# Side-chain variation at the interface of a minibinder and a NIPSNAP domain-containing protein

## The covered surface

The surface that the binder covers on its target, a NIPSNAP domain-containing protein from Amycolatopsis, consists mostly of loops, with a few strand residues among them. It combines a small nonpolar patch with acidic side chains, arginines and exposed backbone. The binder is a helical miniprotein of 63 residues that meets this surface mainly through its second and third helices and the loop between them. All structures and binding effects described here come from computation, and none has been measured in the laboratory.

Target sequence: MTEMCELFELRQYTLHPGRREELVALFDRHFVESQAEAGMRVYGQFRDLDDPDRFVWIRGFPDAARRAEALAAFYERHPAWRTHRHTANATMVDSGDVLLLEPVTGSLDAAGAGPPGVAGFGAGGAGPPRVVGSGGGGAGPPGVVVGSGAGDAGPRGVVVGSGGGGAGPPGVVAGSGVGGAAPVAAASGLFEIVVAYPDDPAEFPDVFRQEITPALAEAGTPPLASFRTSLRRNDYPRLPIREGEQVFAWLTRLPPGHERLPLPPALTERSSRPPDRLRLAPTPRSWLR

Starting binder sequence: PTIPEYRRLAEYYYRRVGASPKATPIVKRVAEKHYRHILDPNLDEDQVRRLYEYRADRIIDYL

In silico complex, binder last:
């Protein structure tokens, strides 16, 4: 039985200058599969394009009880964290900028198989994780119980822009068949996450659906997924979250040229606080690409 | 401690970090962000305590 993630963390780390690539390498090598083994899905990990000392990533959980269980399994018991925690923590000035979020629209799974190495919510057995993309995974929309392993098939991260060249590294092929001569080996799209601070959080999901989503789509940056603050108390208090704040966040692919488009007036009219705008490049092993 | 007491302690550490020769500009910005967050009037006493304790542990080496 495939379960959808009901709870997500957007995690934004501030790092010591010059230490980001060390964390990226460590995370990609040791913390993707190990978190999956603990019962969570690592949807993406990213470099911030505007701040070389920021590392941003997203993980999901089926629900709050299983979030608490997965976090305990990883941080208290998993050998990958126990072995590497001091090295990881040494890169960080602040790892407590964490938003606990619930999905509102769309799905992070929309473009493909789920994250690699997840021992599926509800998947069993001693063999390879069922979330490995061997063709049998439980990758349901909006399921998060999907391994990718064999396919490396995260969302197509390709930002194809006429005239733009690109949001992505080599492997972006504007206007031609994606199935050209070369596979899309690690072709990466670039992303934006907007974290908005609506003056009226209760009305804002409707504003987003009715006014902001169409404006973003017309600008060529339709939202892939959107989220709002979970009002649940933090069931794993050893790791802090940004409590007391009510935000609305969404994910888009960046347009050609990586430009920062004007925000829709519907947002700025309803939010006296400026949003955070995170322009993001996935790491080599990020499932969102 | 009460909410005002935790906020006074947070201010004390924020200002000490700002004056510290051990603190880089990025550490000073993080300390300011933490202080601004703990002032959020929507936080209850337990939330203020947890944020203070987690953050104090992270900045003590810069004092």
């Amino acid at each position: 039985m495939t379960e959808m993630c009901e709870l997500f963390e957007l995690r934004q780390y501030t790092l010591h200058p010059g230490r980001r690539e060390e964390l990226v390498a460590l995370f990609d090598r040791h913390f993707v599969e190990s978190q999956a083994e603990a019962g969570m899905r690592v949807y993406g990990q990213f470099r911030d394009l505007d701040d070389p000392d920021r590392f941003v990533w997203i993980r999901g959980f089926p629900d709050a009880a299983r979030r608490a269980e997965a976090l305990a399994a990883f941080y208290e018991r998993h050998p990958a964290w126990r072995t590497h925690r001091h090295t990881a923590n040494a890169t960080m000035v602040d790892s407590g900028d964490v938003l606990l979020l619930e999905p509102v629209t769309g799905s992070l799974d929309a473009a493909g198989a789920g994250p690699p190495g997840v021992a599926g919510f509800g998947a069993g057995g001693a063999g390879p994780p069922r979330v490995v993309g061997s063709g049998g995974g439980g990758a349901g929309p909006p399921g998060v119980v999907v391994g990718s392993g064999a396919g490396d098939a995260g969302p197509r991260g390709v930002v194809v822009g006429s005239g733009g060249g690109g949001a992505g590294p080599p492997g972006v092929v504007a206007g031609s068949g994606v199935g050209g001569a070369a596979p899309v080996a690690a072709a990466s799209g670039l992303f934006e996450i907007v974290v908005a601070y609506p003056d009226d959080p209760a009305e804002f999901p409707d504003v987003f659906r009715q006014e902001i989503t169409p404006a973003l789509a017309e600008a060529g940056t339709p939202p892939l997924a959107s989220f709002r603050t979970s009002l649940r108390r933090n069931d794993y208090p050893r790791l802090p979250i940004r409590e007391g704040e009510q935000v609305f966040a969404w994910l888009t692919r960046l347009p050609p040229g990586h430009e920062r488009l004007p925000l829709p007036p519907a947002l700025t009219e309803r939010s006296s606080r400026p949003p955070d705008r995170l322009r993001l490049a996935p790491t080599p092993r990020s499932w969102l690409r | 401690p009460t909410i005002p007491e935790y906020r006074r302690l947070a201010e004390y550490y924020y200002r000490r970090v700002g004056a510290s020769p051990k603190a880089t500009p990025i550490v000073k910005r993080v300390a300011e962000k933490h202080y601004r967050h703990i002032l959020d009037p929507n936080l209850d006493e337990d939330q203020v305590r947890r944020l203070y304790e987690y953050r104090a542990d992270r900045i003590i080496d810069y004092l």

In the starting complex, I26, V27 and V30 of the binder's second helix cover the patch around target T14, P17 and V93. Further along that helix, K33 pairs with target D94 and D97, H34 hydrogen bonds to target D94, and H37 reaches the target loop running from R242 to E245. The binder's connecting loop and third helix place L43, Q47 and R50 against target E243, and D44 and D46 against target R233. Binder Y54 rests on target G96 and P240.

Each trial introduces a mutation into the reference, meaning the best design up to that point, and is judged against it. Mutations always refer to the binder.

## The connecting loop

In trial 1, our model suggests that D40N greatly enhances recognition of the target. The original aspartate, in the binder's connecting loop, only grazes target G244 and E245. Asparagine settles against G244 and hydrogen bonds to its backbone, and binder N42 also gains a hydrogen bond to that backbone, although binder R50 loses its salt bridge with target E243. An amide is about the size of a carboxylate but carries no charge, which probably lets the loop approach a target segment flanked by glutamates. D40N is carried forward in the new reference.

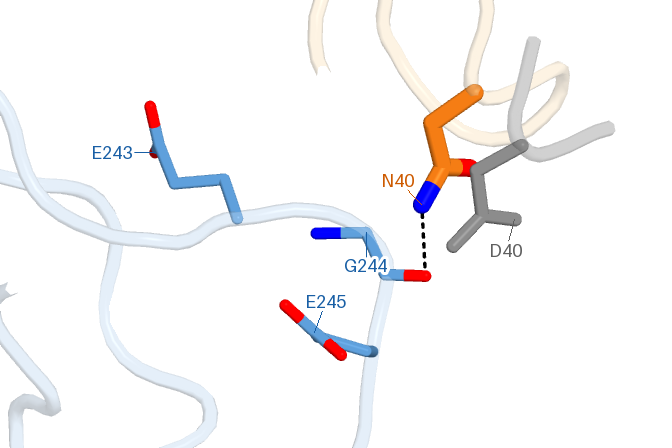
The D40N mutation, with the old side chain in gray, the new one in orange, and target E243, G244 and E245 in blue. Throughout, dashed lines are the polar contacts of just the one model drawn; the description keeps to bonds found in a majority of the models.

Binding-wise, the L43R variant of trial 2 is predicted to be severely impaired. In the reference, this loop leucine lies against target E243. With arginine, no reliable placement of the binder emerges, so there are no new contacts to interpret. A nearby glutamate might seem to invite a positive partner, but its side chain also has a nonpolar stem, and a compact hydrocarbon may fit there better than a long, charged group. The reference keeps L43.

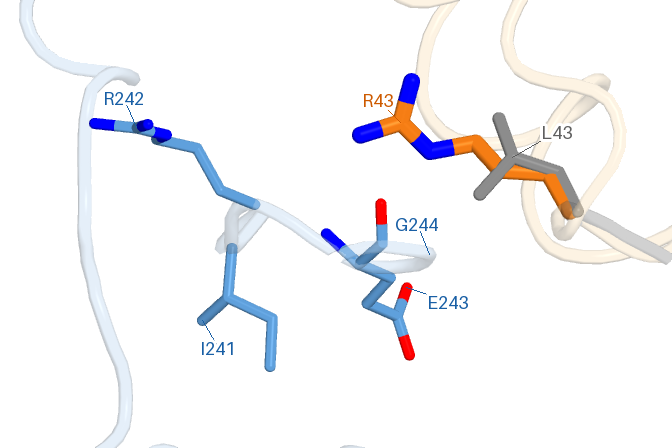
L43R, with the variant superimposed on the pose of the reference, beside target I241, R242, E243 and G244.

## The nonpolar patch

In trial 3, predicted binding strength for the I26R variant is lower than for the reference. From the second helix, isoleucine contacts target P17, D53 and V93. Arginine lies along target T14 and D53 and forms salt bridges with target D51 and D53, but it gives up P17 and V93, and binder V27 loses its contact with V93 as well. The likely reading is that surface ion pairs, which compete with water, do not repay the lost nonpolar packing. I26 is retained.

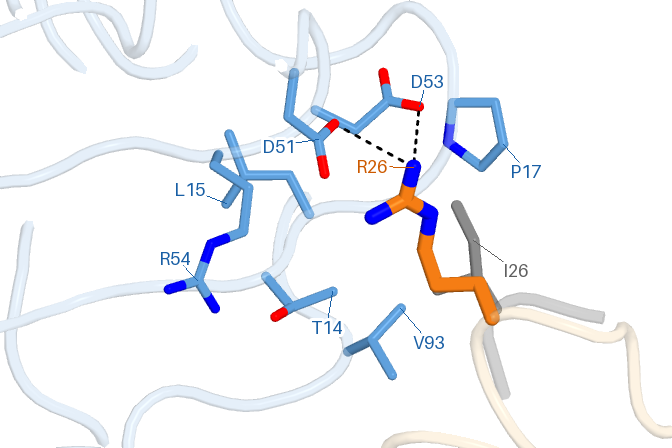
I26R among target T14, P17, D51, D53 and V93.

## The helices and loop around target R233 and E243

What D46E produces in trial 4 is essentially unaltered binding in the model. The third-helix aspartate forms a salt bridge with target R233, whereas the longer glutamate makes only marginal contact with it. The binder shifts, bringing its Q47 against target R233 and taking its V27 off target V93. Either these changes offset one another or the salt bridge contributes little, and the mutation is not adopted.

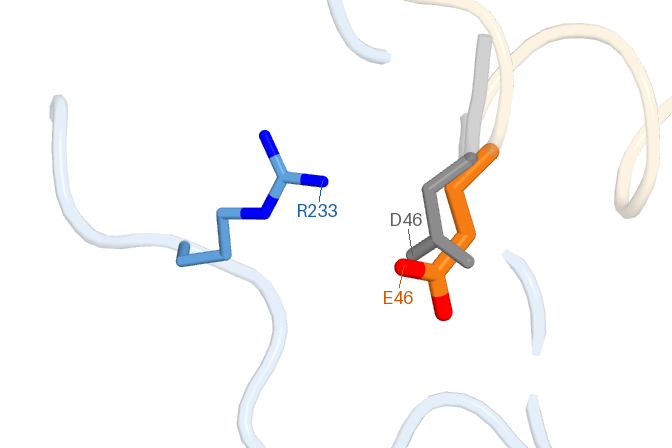
D46E and target R233.

In trial 5, the model suggests that Q47R strongly hinders recognition of the target. Glutamine at this third-helix position both rests against target E243 and hydrogen bonds to it. Arginine preserves the packing and forms a salt bridge with E243, but it also brings a positive charge close to target R233. Repulsion from that neighbour plausibly outweighs the new ion pair, whereas a neutral amide can engage the glutamate without such a penalty. The reference keeps Q47.

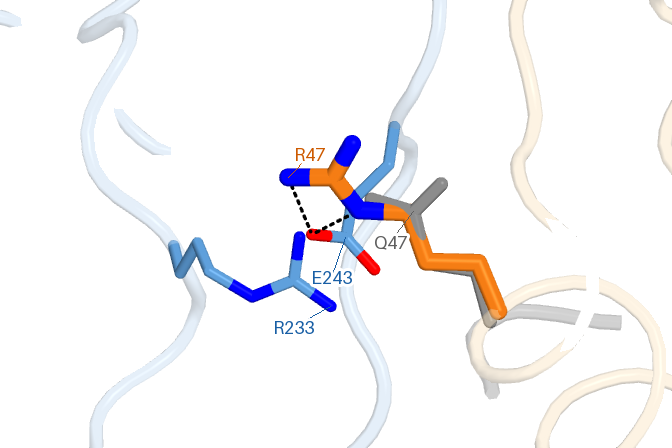
Q47R with target R233 and E243.

In terms of predicted binding, the H37Y variant of trial 6 is about unchanged. Histidine, late in the second helix, leans on target R242 and hydrogen bonds to the backbone of target E243. Tyrosine maintains the R242 contact but directs its hydrogen bond to target D97, and the binder's position shifts. One ring with a polar partner appears to substitute evenly for another, and the reference stays as it is.

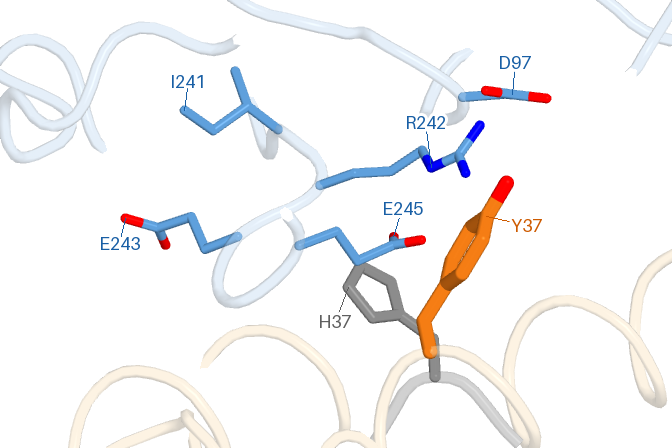
H37Y near target D97, R242, E243 and E245.

Computed binding strength for the D57I variant, in trial 7, seems level with the reference. Neither aspartate nor isoleucine makes a lasting contact with the target from this third-helix position. A hydrophobic side chain generally helps an interface when it has a surface to bury itself against, and it appears to find none here. D57I is not carried forward.

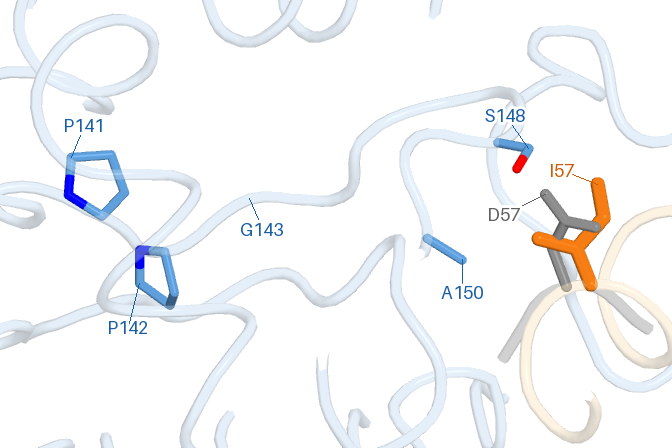
D57I, shown with target P141, P142, G143, S148 and A150.

What Q47K produces in trial 8, according to the prediction, is much weaker binding. The mutation removes the glutamine that contacts and hydrogen bonds to target E243, and the resulting complex is too uncertain for the lysine's contacts to be assigned. Since arginine fares similarly, positive charge seems poorly suited to this third-helix site, perhaps because target R233 is so near. Q47 again remains.

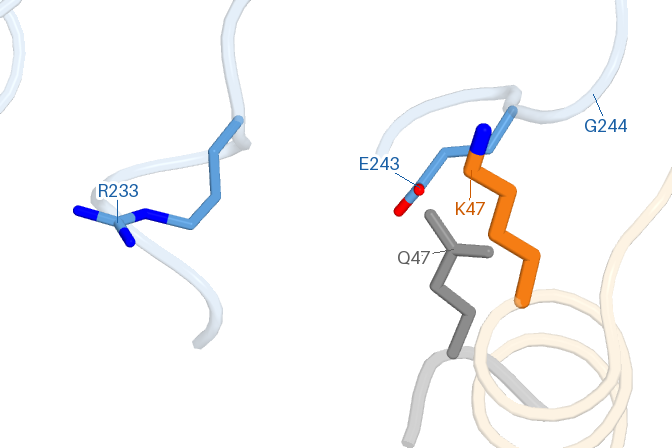
Q47K beside target R233, E243 and G244.

In trial 9, our model suggests that L43Q sharply hinders recognition of the target. Once the loop leucine that lies against target E243 is replaced, the binder again cannot be placed with confidence. Glutamine is neutral, so charge alone cannot account for both results at this position. A better inference is that the site depends on leucine's branched shape or nonpolar character, which arginine and glutamine both lack. The leucine is kept.

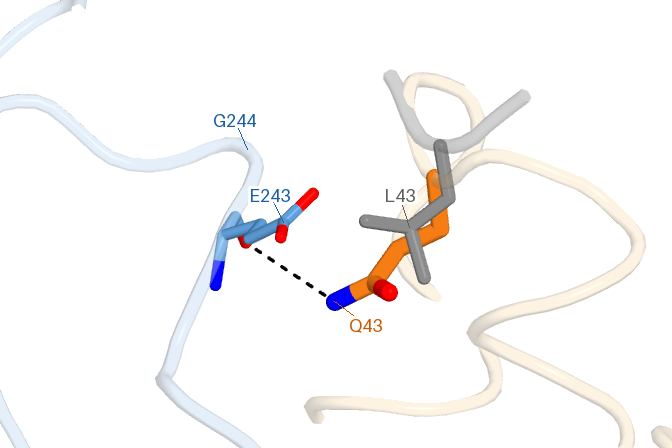
L43Q next to target E243 and G244.

Binding-wise, the E53F variant of trial 10 is expected to be much the same as the reference. The binder's glutamate, in the third helix, has no persistent partner on the target, and phenylalanine acquires none. As at binder position 57, even a substantial change of chemistry seems to matter little away from the contact surface. The mutation is set aside.

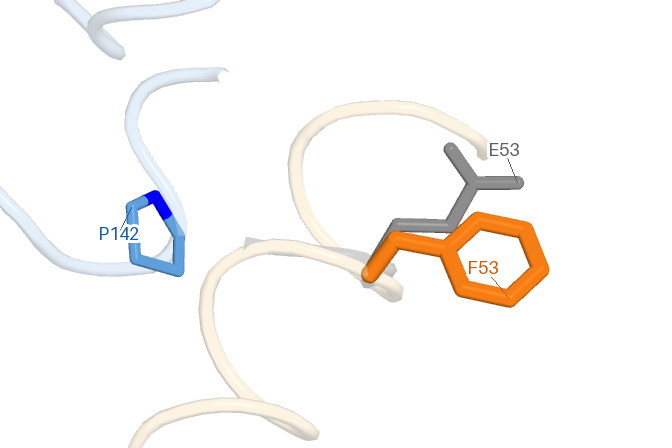
E53F, shown with target P142.

In trial 11, modelled binding strength for the Q47G variant is lower than for the reference. Lacking a side chain, glycine cannot reproduce the glutamine's packing and hydrogen bond, and it scarcely reaches target E243. The binder moves, and its R50 regains a salt bridge with E243. However, binder H34 no longer packs against target D94, nor binder N40 against target G244, and binder D44 loses its salt bridge with target R233. Glycine also tends to destabilize helices. Together, the variants at position 47 suggest that removing the amide is costly and that replacing it with a positive charge is costlier still. The reference is unchanged.

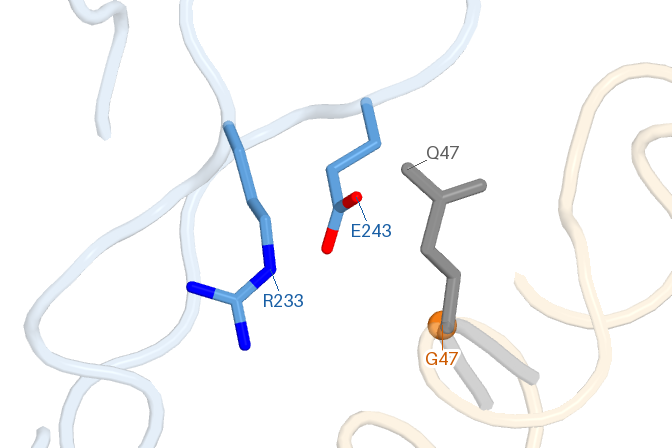
Q47G with target R233 and E243.

What N40S produces in trial 12 is practically unaltered predicted binding. Serine stays against target G244 but lacks the backbone hydrogen bond that asparagine makes. That bond therefore appears dispensable, and the advantage over aspartate at this loop position more probably comes from having a small, uncharged residue beside an acidic stretch of the target. N40 stays in the reference.

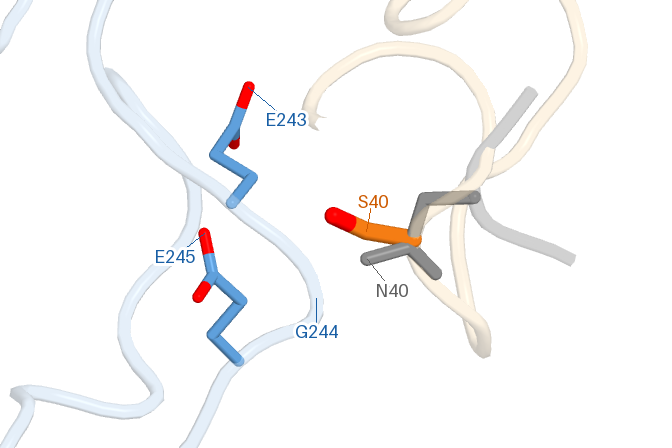
N40S alongside target E243, G244 and E245.

## The second helix opposite target D94 and D97

In trial 13, the model suggests that H37R enhances recognition of the target. Arginine gives up the histidine's hydrogen bond to the backbone of target E243, but it maintains contact with target R242 and extends to target D97, where it packs and forms a salt bridge. Tyrosine also reaches D97, without benefit, so the charge pairing is the likely source of the gain. Here it seems to outweigh the proximity of the like-charged R242, in contrast to the balance for arginine at binder position 47. The reference becomes D40N+H37R.

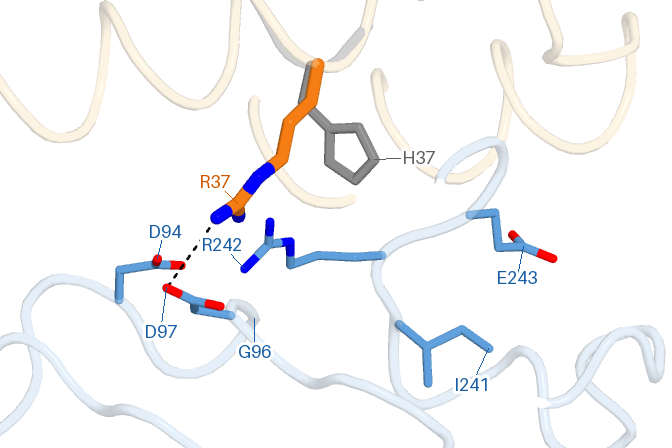
H37R among target D94, G96, D97, R242 and E243.

As for binding, the H34L variant of trial 14 is predicted to be improved. Histidine at this second-helix position contacts target D94 and hydrogen bonds to it, while leucine merely brushes that residue. The contacts do not explain the gain. Leucine favors helical structure more than histidine does and might steady the binder itself, but this remains conjecture. H34L is carried forward.

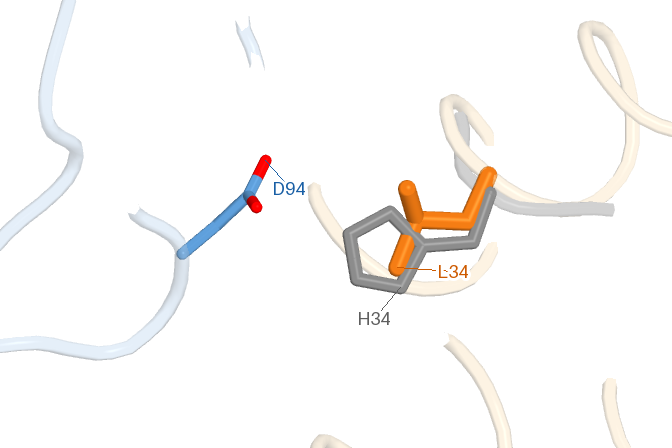
H34L and target D94.

## The assembled interface

The best design overall is H34L+H37R+D40N. Its predicted binding is far better than that of the starting design, and its interface is modelled with confidence.

Final binder sequence: PTIPEYRRLAEYYYRRVGASPKATPIVKRVAEKLYRRILNPNLDEDQVRRLYEYRADRIIDYL

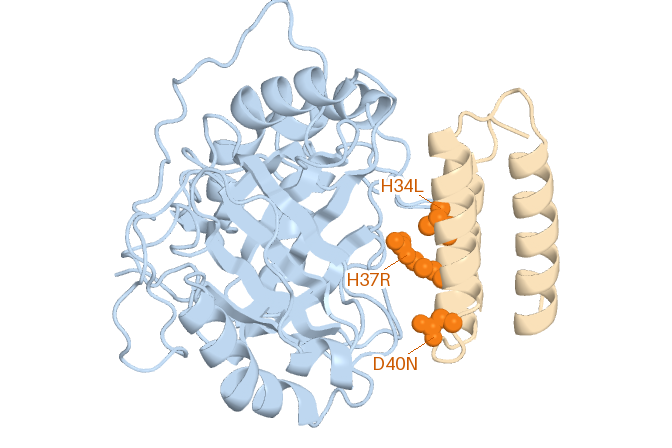
The whole final complex, with the target in pale blue, the binder in pale orange, and the side chains that differ from the start as orange spheres.

The predictions favor a binder that covers the patch around target T14, P17 and V93 with nonpolar side chains, as I26 and V30 do. Near target E243 and G244, they favor uncharged binder residues: asparagine or serine at position 40, leucine at 43 and glutamine at 47. The last two are especially sensitive, since every replacement tried lowers predicted binding. On the second helix, arginine at 37 is preferred as a partner for target D97, and leucine is preferred to histidine at 34, for reasons that remain unclear. Binder K33, N42, D44, R50 and Y54 also contact the target in the final model, although, like V30, they are untested by mutation.

The predictions argue against aspartate at binder position 40, polar replacements for L43, a positive charge or glycine at 47, and arginine at 26. The mutations tried at 46, 53 and 57 make little difference. On this mixed surface, a new salt bridge is no guarantee of stronger predicted binding, and each must be weighed against the packing it displaces and the like charges it approaches.